Substitutions in a minibinder against a WG repeat-containing protein

The target is a WG repeat-containing protein from Flavobacteriia, or possibly one domain of it: MKKYLLLLLLSVSLNGMAQEKNHYKKVFNYGEYKTDWALVQNITGTYGFINKEGKEVVPAIYLKIYPFETHKNKKYALIKNVAGAYGFIDENGQEAVKAIYWKKEEATQQLTMLTKK

The starting binder has 70 residues: SEDENERLAREFLRTLRRTAARARRRIERLRAALGGEDEELIESLESVVVETAEGRLRGQQAFLAARRAQ

The two are predicted to dock like this:
Amino acid sequence: MKKYLLLLLLSVSLNGMAQEKNHYKKVFNYGEYKTDWALVQNITGTYGFINKEGKEVVPAIYLKIYPFETHKNKKYALIKNVAGAYGFIDENGQEAVKAIYWKKEEATQQLTMLTKK
Amino acid sequence: SEDENERLAREFLRTLRRTAARARRRIERLRAALGGEDEELIESLESVVVETAEGRLRGQQAFLAARRAQ
């Protein structure tokens, strides 16, 4: 019984450990954008974030990620995706404003409307 | 210095951005032709362009990850 449990734990460990370490061509210093996050660059030249555990908290799919700025006591970062569309990510790494707006001003207007509700 | 995978990725990204820009210009011409009507349709088309570009990027990332593992 101990033998099979150990084999199961090893199997789960090996399956769960390999996802993050070797697909970034650059890993930047932690804290430049947000405490405990490091900007990362995929070989495709697109950006995302990892946390201190190495987990991808923002997928590395953005052409550009701007500094976080405060909007009504919450922080958001403007992002530009590979289609050239703008949106915003929140402090959880979620797209609070979907990246479908061709101009920064359009995306900002959506964020203003979102934070009024 | 730069390996073949980085060159392929740069070329792919350049093509992807050009294709998206062309699609965007077509949508803007349609928006103008509709005179501001049917904005829900226009926004749906814009979402398709973005989702398609993102899907192709994720596919290229998976392809390059598989090549590196060989």

All structures and binding outcomes here are computational predictions, and none has been measured.

The binder lays two helices across an extended site. At one end are the target's Asn42, Ile43, Thr44 and Thr46. Its Ile61, Leu63, Val82 and Ala83 form a nonpolar middle, and its Ile100, Tyr101 and Trp102 lie in a loop at the other end. Each round alters the baseline, meaning the best binder so far, and is compared with it.

Round 1 changes leucine 64 to asparagine in the second helix, where the leucine rests against target Ile43. Predicted binding holds steady, and the baseline stays. Asparagine still reaches Ile43, which suggests that this contact does not require a hydrophobic side chain.

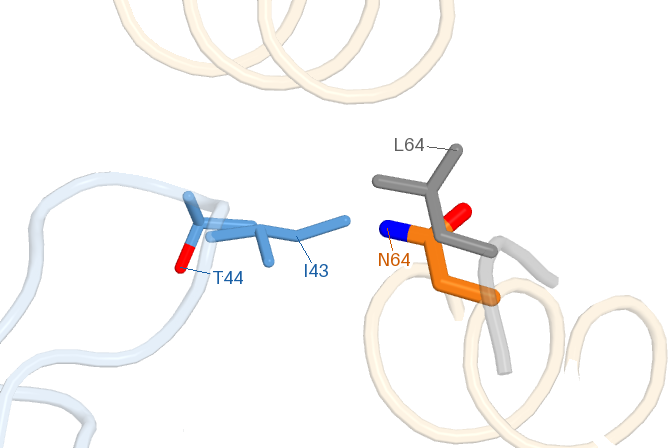
Leucine 64 to asparagine beside target Ile43 and Thr44, with the old side chain gray, the new one orange and target residues blue. These views use one predicted model apiece and draw its polar contacts as dashes; some don't hold up in repeat predictions, and the text doesn't count them.

Round 2 changes glutamate 46 to glutamine in the second helix. The glutamate lies against target Trp102 and hydrogen-bonds to it. The variant is predicted to bind more strongly and becomes the baseline. Glutamine keeps those contacts and adds a hydrogen bond to the backbone of target Ile100, probably because its amide can donate a hydrogen where a carboxylate cannot. Other changes may contribute: binder Glu28 now engages Trp102, and binder Arg31 forms a salt bridge with target Glu106.

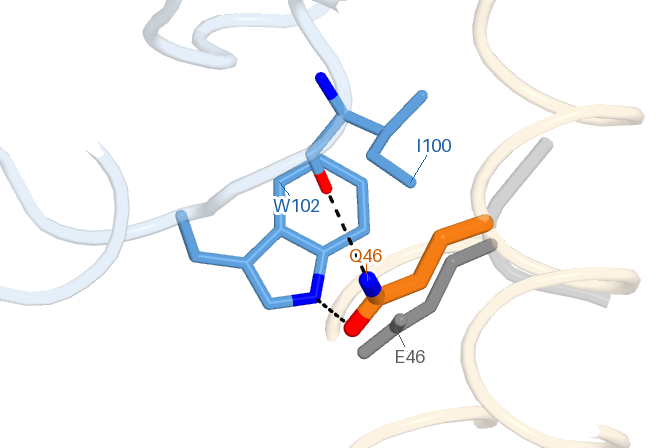
Glutamate 46 to glutamine, with target Ile100 and Trp102.

Round 3 changes the neighboring serine 47 to asparagine. The serine only grazes target Lys98 and Ile100. Computed affinity comes out even, so serine stays. Asparagine hydrogen-bonds to Lys98 and leans on Ile100, but binder Gln46 loses its hydrogen bond to target Trp102, so gain and loss may cancel.

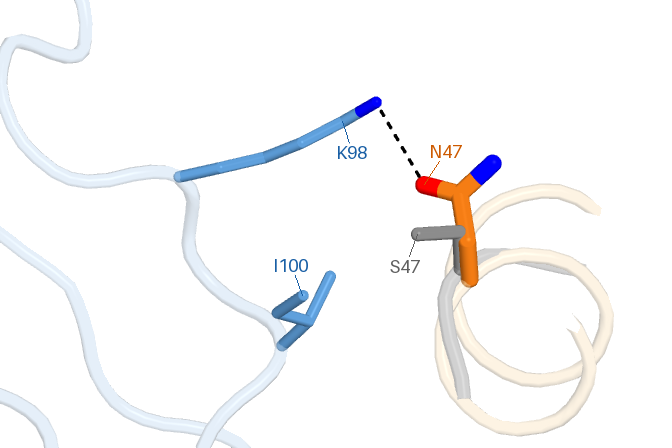
Serine 47 to asparagine, with target Lys98 and Ile100.

Round 4 changes leucine 16 to tyrosine in the first helix, where the leucine sits against target Val82. The modelled interface binds far worse, and leucine is kept. Tyrosine finds no lasting contact with the target. Its long, rigid ring probably cannot fit the space that suits leucine.

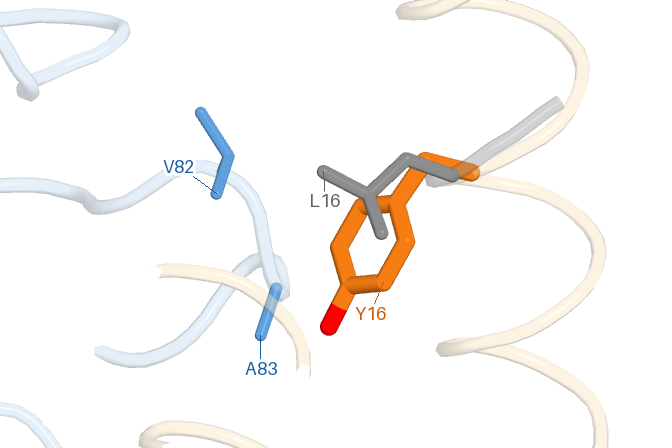
Leucine 16 to tyrosine, with target Val82 and Ala83.

Round 5 changes valine 49 to methionine in the second helix, where the valine just brushes target Trp102. Binding is essentially unchanged in the model, and valine stays. Methionine reaches target Ala83 and Trp102, while the salt bridge from binder Arg31 to target Glu106 and the contact of binder Glu43 with target Ile100 disappear. These losses may offset the added packing.

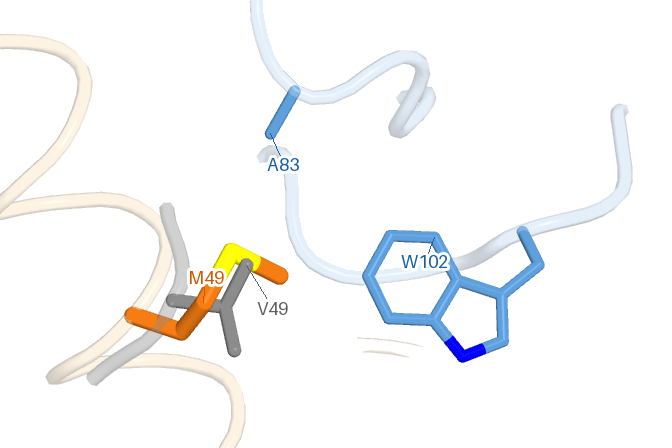
Valine 49 to methionine, with target Ala83 and Trp102.

Round 6 changes arginine 24 to isoleucine in the first helix, where the arginine lies against target Trp102. The variant is expected to bind less strongly and is set aside. Isoleucine still touches Trp102, but binder Gln46 loses its hydrogen bonds to that residue and to the backbone of target Ile100. A short, branched side chain may support the target's loop less well.

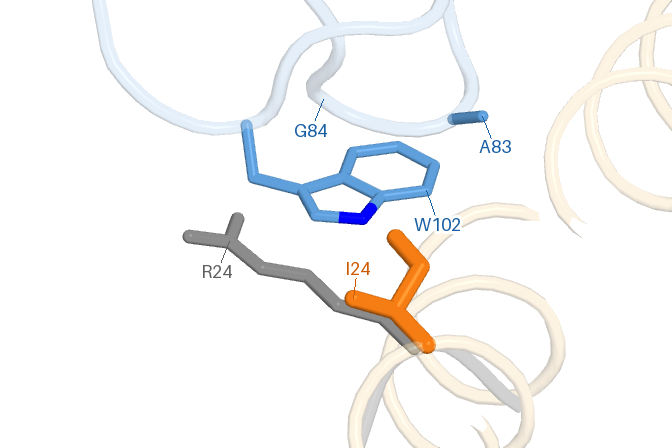
Arginine 24 to isoleucine, with target Ala83, Gly84 and Trp102.

Round 7 changes arginine 58 to tyrosine and glutamine 61 to lysine, both in the second helix. The arginine skims target Pro59 and Ile61. The glutamine nestles against target Asn42 and Thr44, hydrogen-bonding to the target's Thr44, Thr46 and Ala60 backbone. Predicted affinity falls behind the baseline, and neither substitution is kept. Tyrosine settles on target Ile61, while lysine makes only glancing contacts and none of glutamine's hydrogen bonds. Their loss is a plausible cause, though this round cannot separate the substitutions.

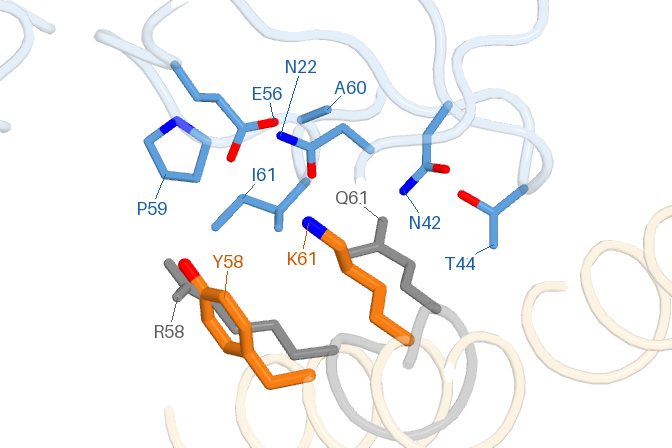
Arginine 58 to tyrosine and glutamine 61 to lysine, with target residues including Asn42, Thr44, Ala60 and Ile61.

Round 8 changes arginine 24 to tryptophan, again at the contact with target Trp102. The modelled interface binds no differently, so arginine stays. The new side chain hydrogen-bonds to the backbone of target Ala83 and meets target Ala85, Ile100 and Trp102, but binder Glu28 lets go of Trp102. Set beside isoleucine, this suggests that reach matters more than charge at position 24.

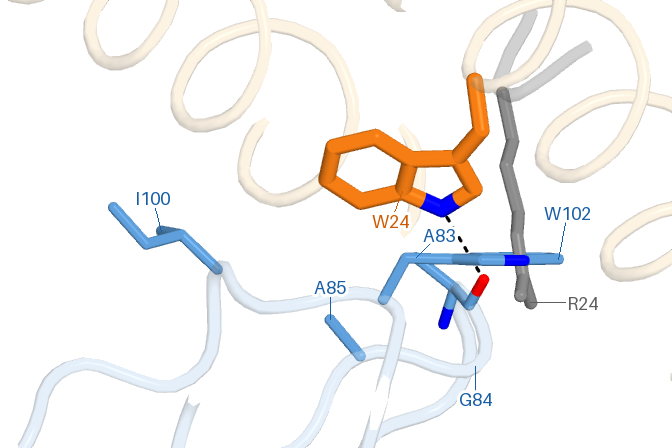
Arginine 24 to tryptophan, with target Ala83, Gly84, Ala85, Ile100 and Trp102.

Round 9 changes glutamate 51 to lysine in the second helix, where the glutamate forms a salt bridge with target Lys98. Predicted binding holds level, and glutamate stays. The new lysine has no stable partner on the target. The bridge apparently adds little, as is common when water competes for charged groups.

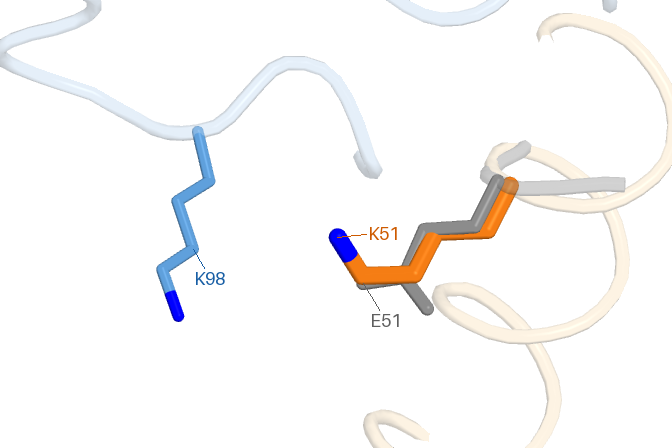
Glutamate 51 to lysine, with target Lys98.

Round 10 changes serine 47 to threonine, revisiting the light contact with target Lys98 and Ile100. The variant is computed to bind about as strongly as the baseline, which stands. Threonine only grazes Ile100. Together with the asparagine result, this points to a tolerant position at the interface's edge.

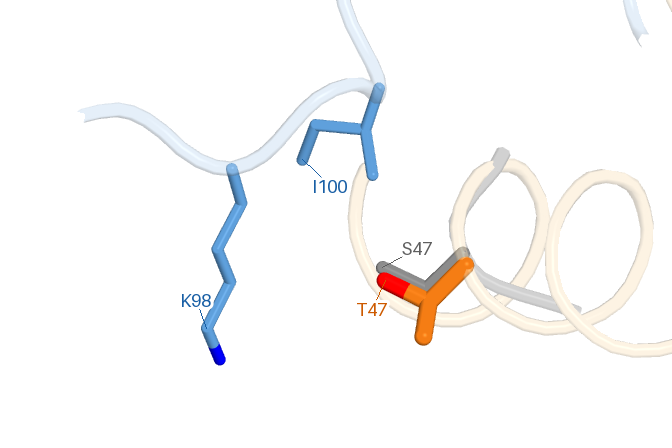
Serine 47 to threonine, with target Lys98 and Ile100.

Round 11 changes glutamine 61 to valine. This glutamine is the one hydrogen-bonded to the target's Thr44, Thr46 and Ala60 backbone. Predicted affinity comes out far behind, and glutamine is kept. Valine's side chain cannot hydrogen-bond and scarcely reaches target Asn42 and Thr44. At the other end of the site, binder Gln46 also loses its hydrogen bonds. This lone substitution suggests that Gln61 is a polar anchor that helps seat the whole helix.

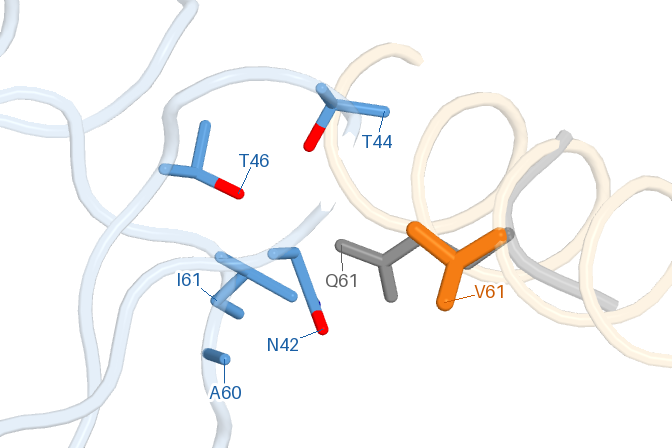
Glutamine 61 to valine, with target Asn42, Thr44, Thr46, Ala60 and Ile61.

Round 12 changes isoleucine 27 to tryptophan in the first helix and alanine 69 to tryptophan in the second. The isoleucine brushes target Trp102, and the alanine has no consistent target contact. The modelled interface binds far worse, and both substitutions are dropped. Binder Trp27 presses against Trp102 and binder Glu28 loses its hold there, while binder Trp69 finds no partner. Crowding near the target's loop is possible, but neither substitution is tested alone.

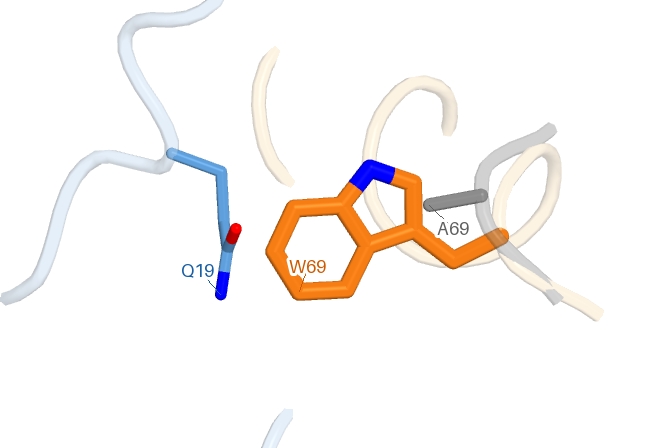
Alanine 69 to tryptophan, with target Gln19 and the old binder overlaid on the new pose.

Round 13 changes arginine 17 to asparagine in the first helix, where the arginine leans on target Leu63. Binding stays about the same in the model, and arginine remains. Asparagine makes only faint contact with target Leu63 and Val82, so close packing from this position seems dispensable.

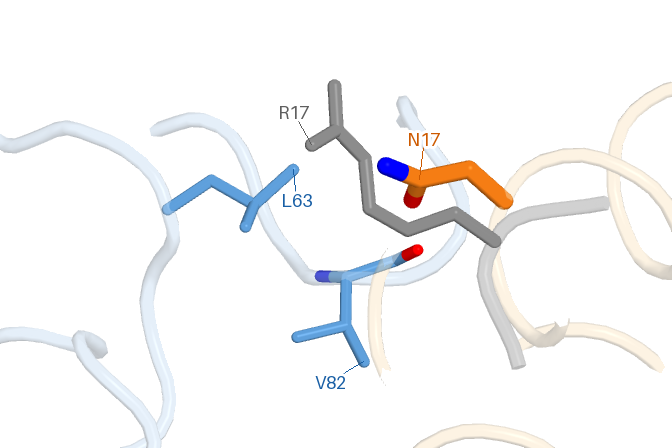
Arginine 17 to asparagine, with target Leu63 and Val82.

Round 14 changes leucine 13 to methionine in the first helix, where the leucine touches target Leu63 and Val82. The variant is predicted to bind more strongly and becomes the baseline, carrying Gln46 with it. Methionine keeps Val82 and trades Leu63 for target Thr44. Its flexible, unbranched chain may follow this surface better while remaining nonpolar.

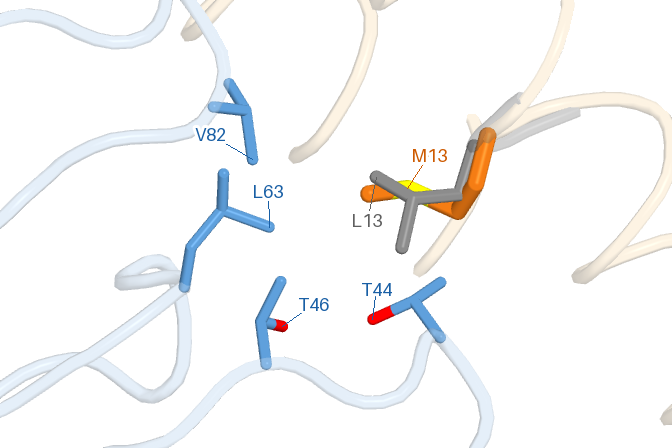
Leucine 13 to methionine, with target Thr44, Thr46, Leu63 and Val82.

Round 15 changes glutamate 6 to tyrosine early in the first helix, where the glutamate rests on target Ile43. Computed affinity comes out even, and glutamate stays. Tyrosine meets target Lys25 as well as Ile43, but hydrogen bonds from binder Glu28 to target Trp102 and from binder Gln46 to the target's Ile100 backbone are lost, perhaps balancing the gain.

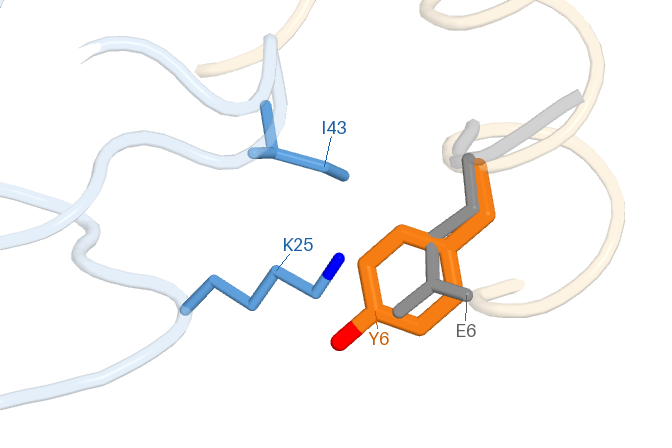
Glutamate 6 to tyrosine, with target Lys25 and Ile43.

Round 16 changes alanine 20 to tyrosine in the first helix and leucine 64 to methionine in the second. The alanine sits against target Ala83, and the leucine against target Ile43. The modelled interface binds far worse, so the baseline stands. Methionine keeps the Ile43 contact, whereas tyrosine hardly touches Ala83. Since position 64 tolerates asparagine, excess bulk at position 20 is the likelier cause, although no variant isolates it.

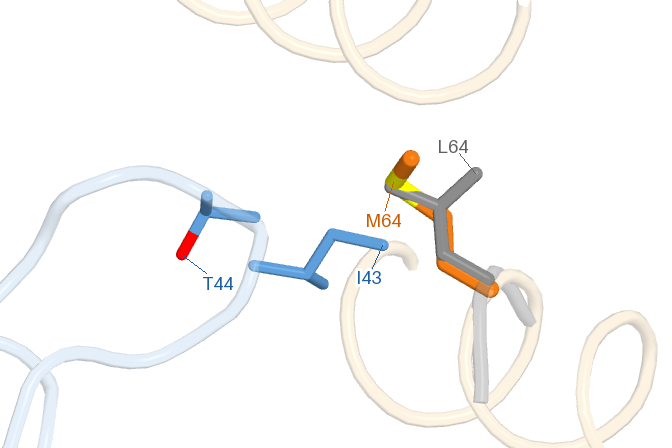
Leucine 64 to methionine, with target Ile43 and Thr44 and the old binder overlaid on the new pose.

Round 17 changes glutamate 43 to leucine and glutamate 54 to glutamine, both in the second helix. The former grazes target Ile100 and Tyr101, and the latter lies against target Ile61. Predicted binding rises, and both substitutions enter the baseline. Leucine packs against Tyr101, and glutamine trades the Ile61 contact for a hydrogen bond to target Asn81, while binder Glu28 releases target Trp102. Shedding charge beside nonpolar surface could help at either position, so the credit belongs to the pair.

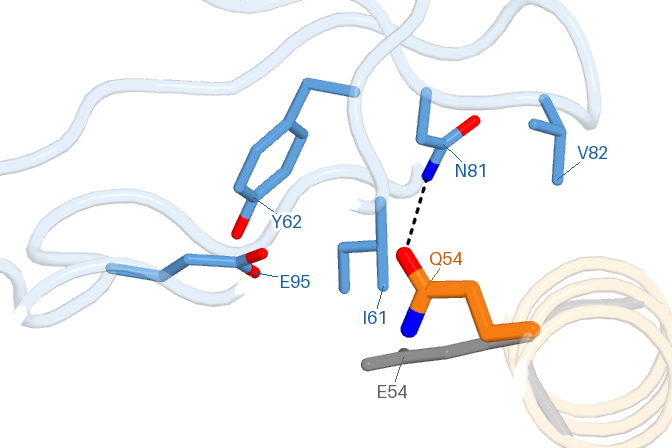
Glutamate 54 to glutamine, with target Ile61, Tyr62, Asn81, Val82 and Glu95.

The best design overall combines leucine 13 to methionine, glutamate 43 to leucine, glutamate 46 to glutamine and glutamate 54 to glutamine. Its interface is modelled with confidence, and it is predicted to bind far better than the starting binder.

Its sequence is: SEDENERLAREFMRTLRRTAARARRRIERLRAALGGEDEELILSLQSVVVETAQGRLRGQQAFLAARRAQ

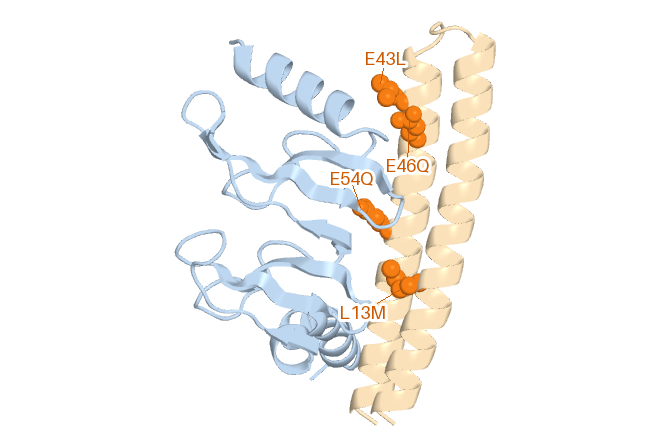
The whole final complex, with the target pale blue, the binder pale orange and side chains that differ from the start as orange spheres.

The predictions favor a binder with neutral, hydrogen-bonding side chains on either side of a closely fitted nonpolar middle. Binder Gln61 serves the target's Thr44, Thr46 and Ala60 backbone, while binder Gln46 serves its Trp102 and Ile100 backbone. Between them, the favored binder puts Met13 on target Thr44, Leu16 on target Val82 and the small Ala20 on target Ala83. Binder Val50 and Leu57 add packing but are never varied. Beside target Trp102, position 24 does better with a long side chain, arginine or tryptophan, than with isoleucine. Binder Leu43 and Gln54, taken together, are preferred to glutamates.

The predictions argue against giving up the hydrogen bonds of binder Gln61 or placing tyrosine at position 16. Less certainly, because the evidence comes from paired substitutions, they also disfavor large rings at position 20 and at 27 or 69. Binder positions 6, 17, 47, 49, 51 and 64 accept the substitutions tried singly without predicted benefit, so any new contact there is best weighed against what it disturbs elsewhere.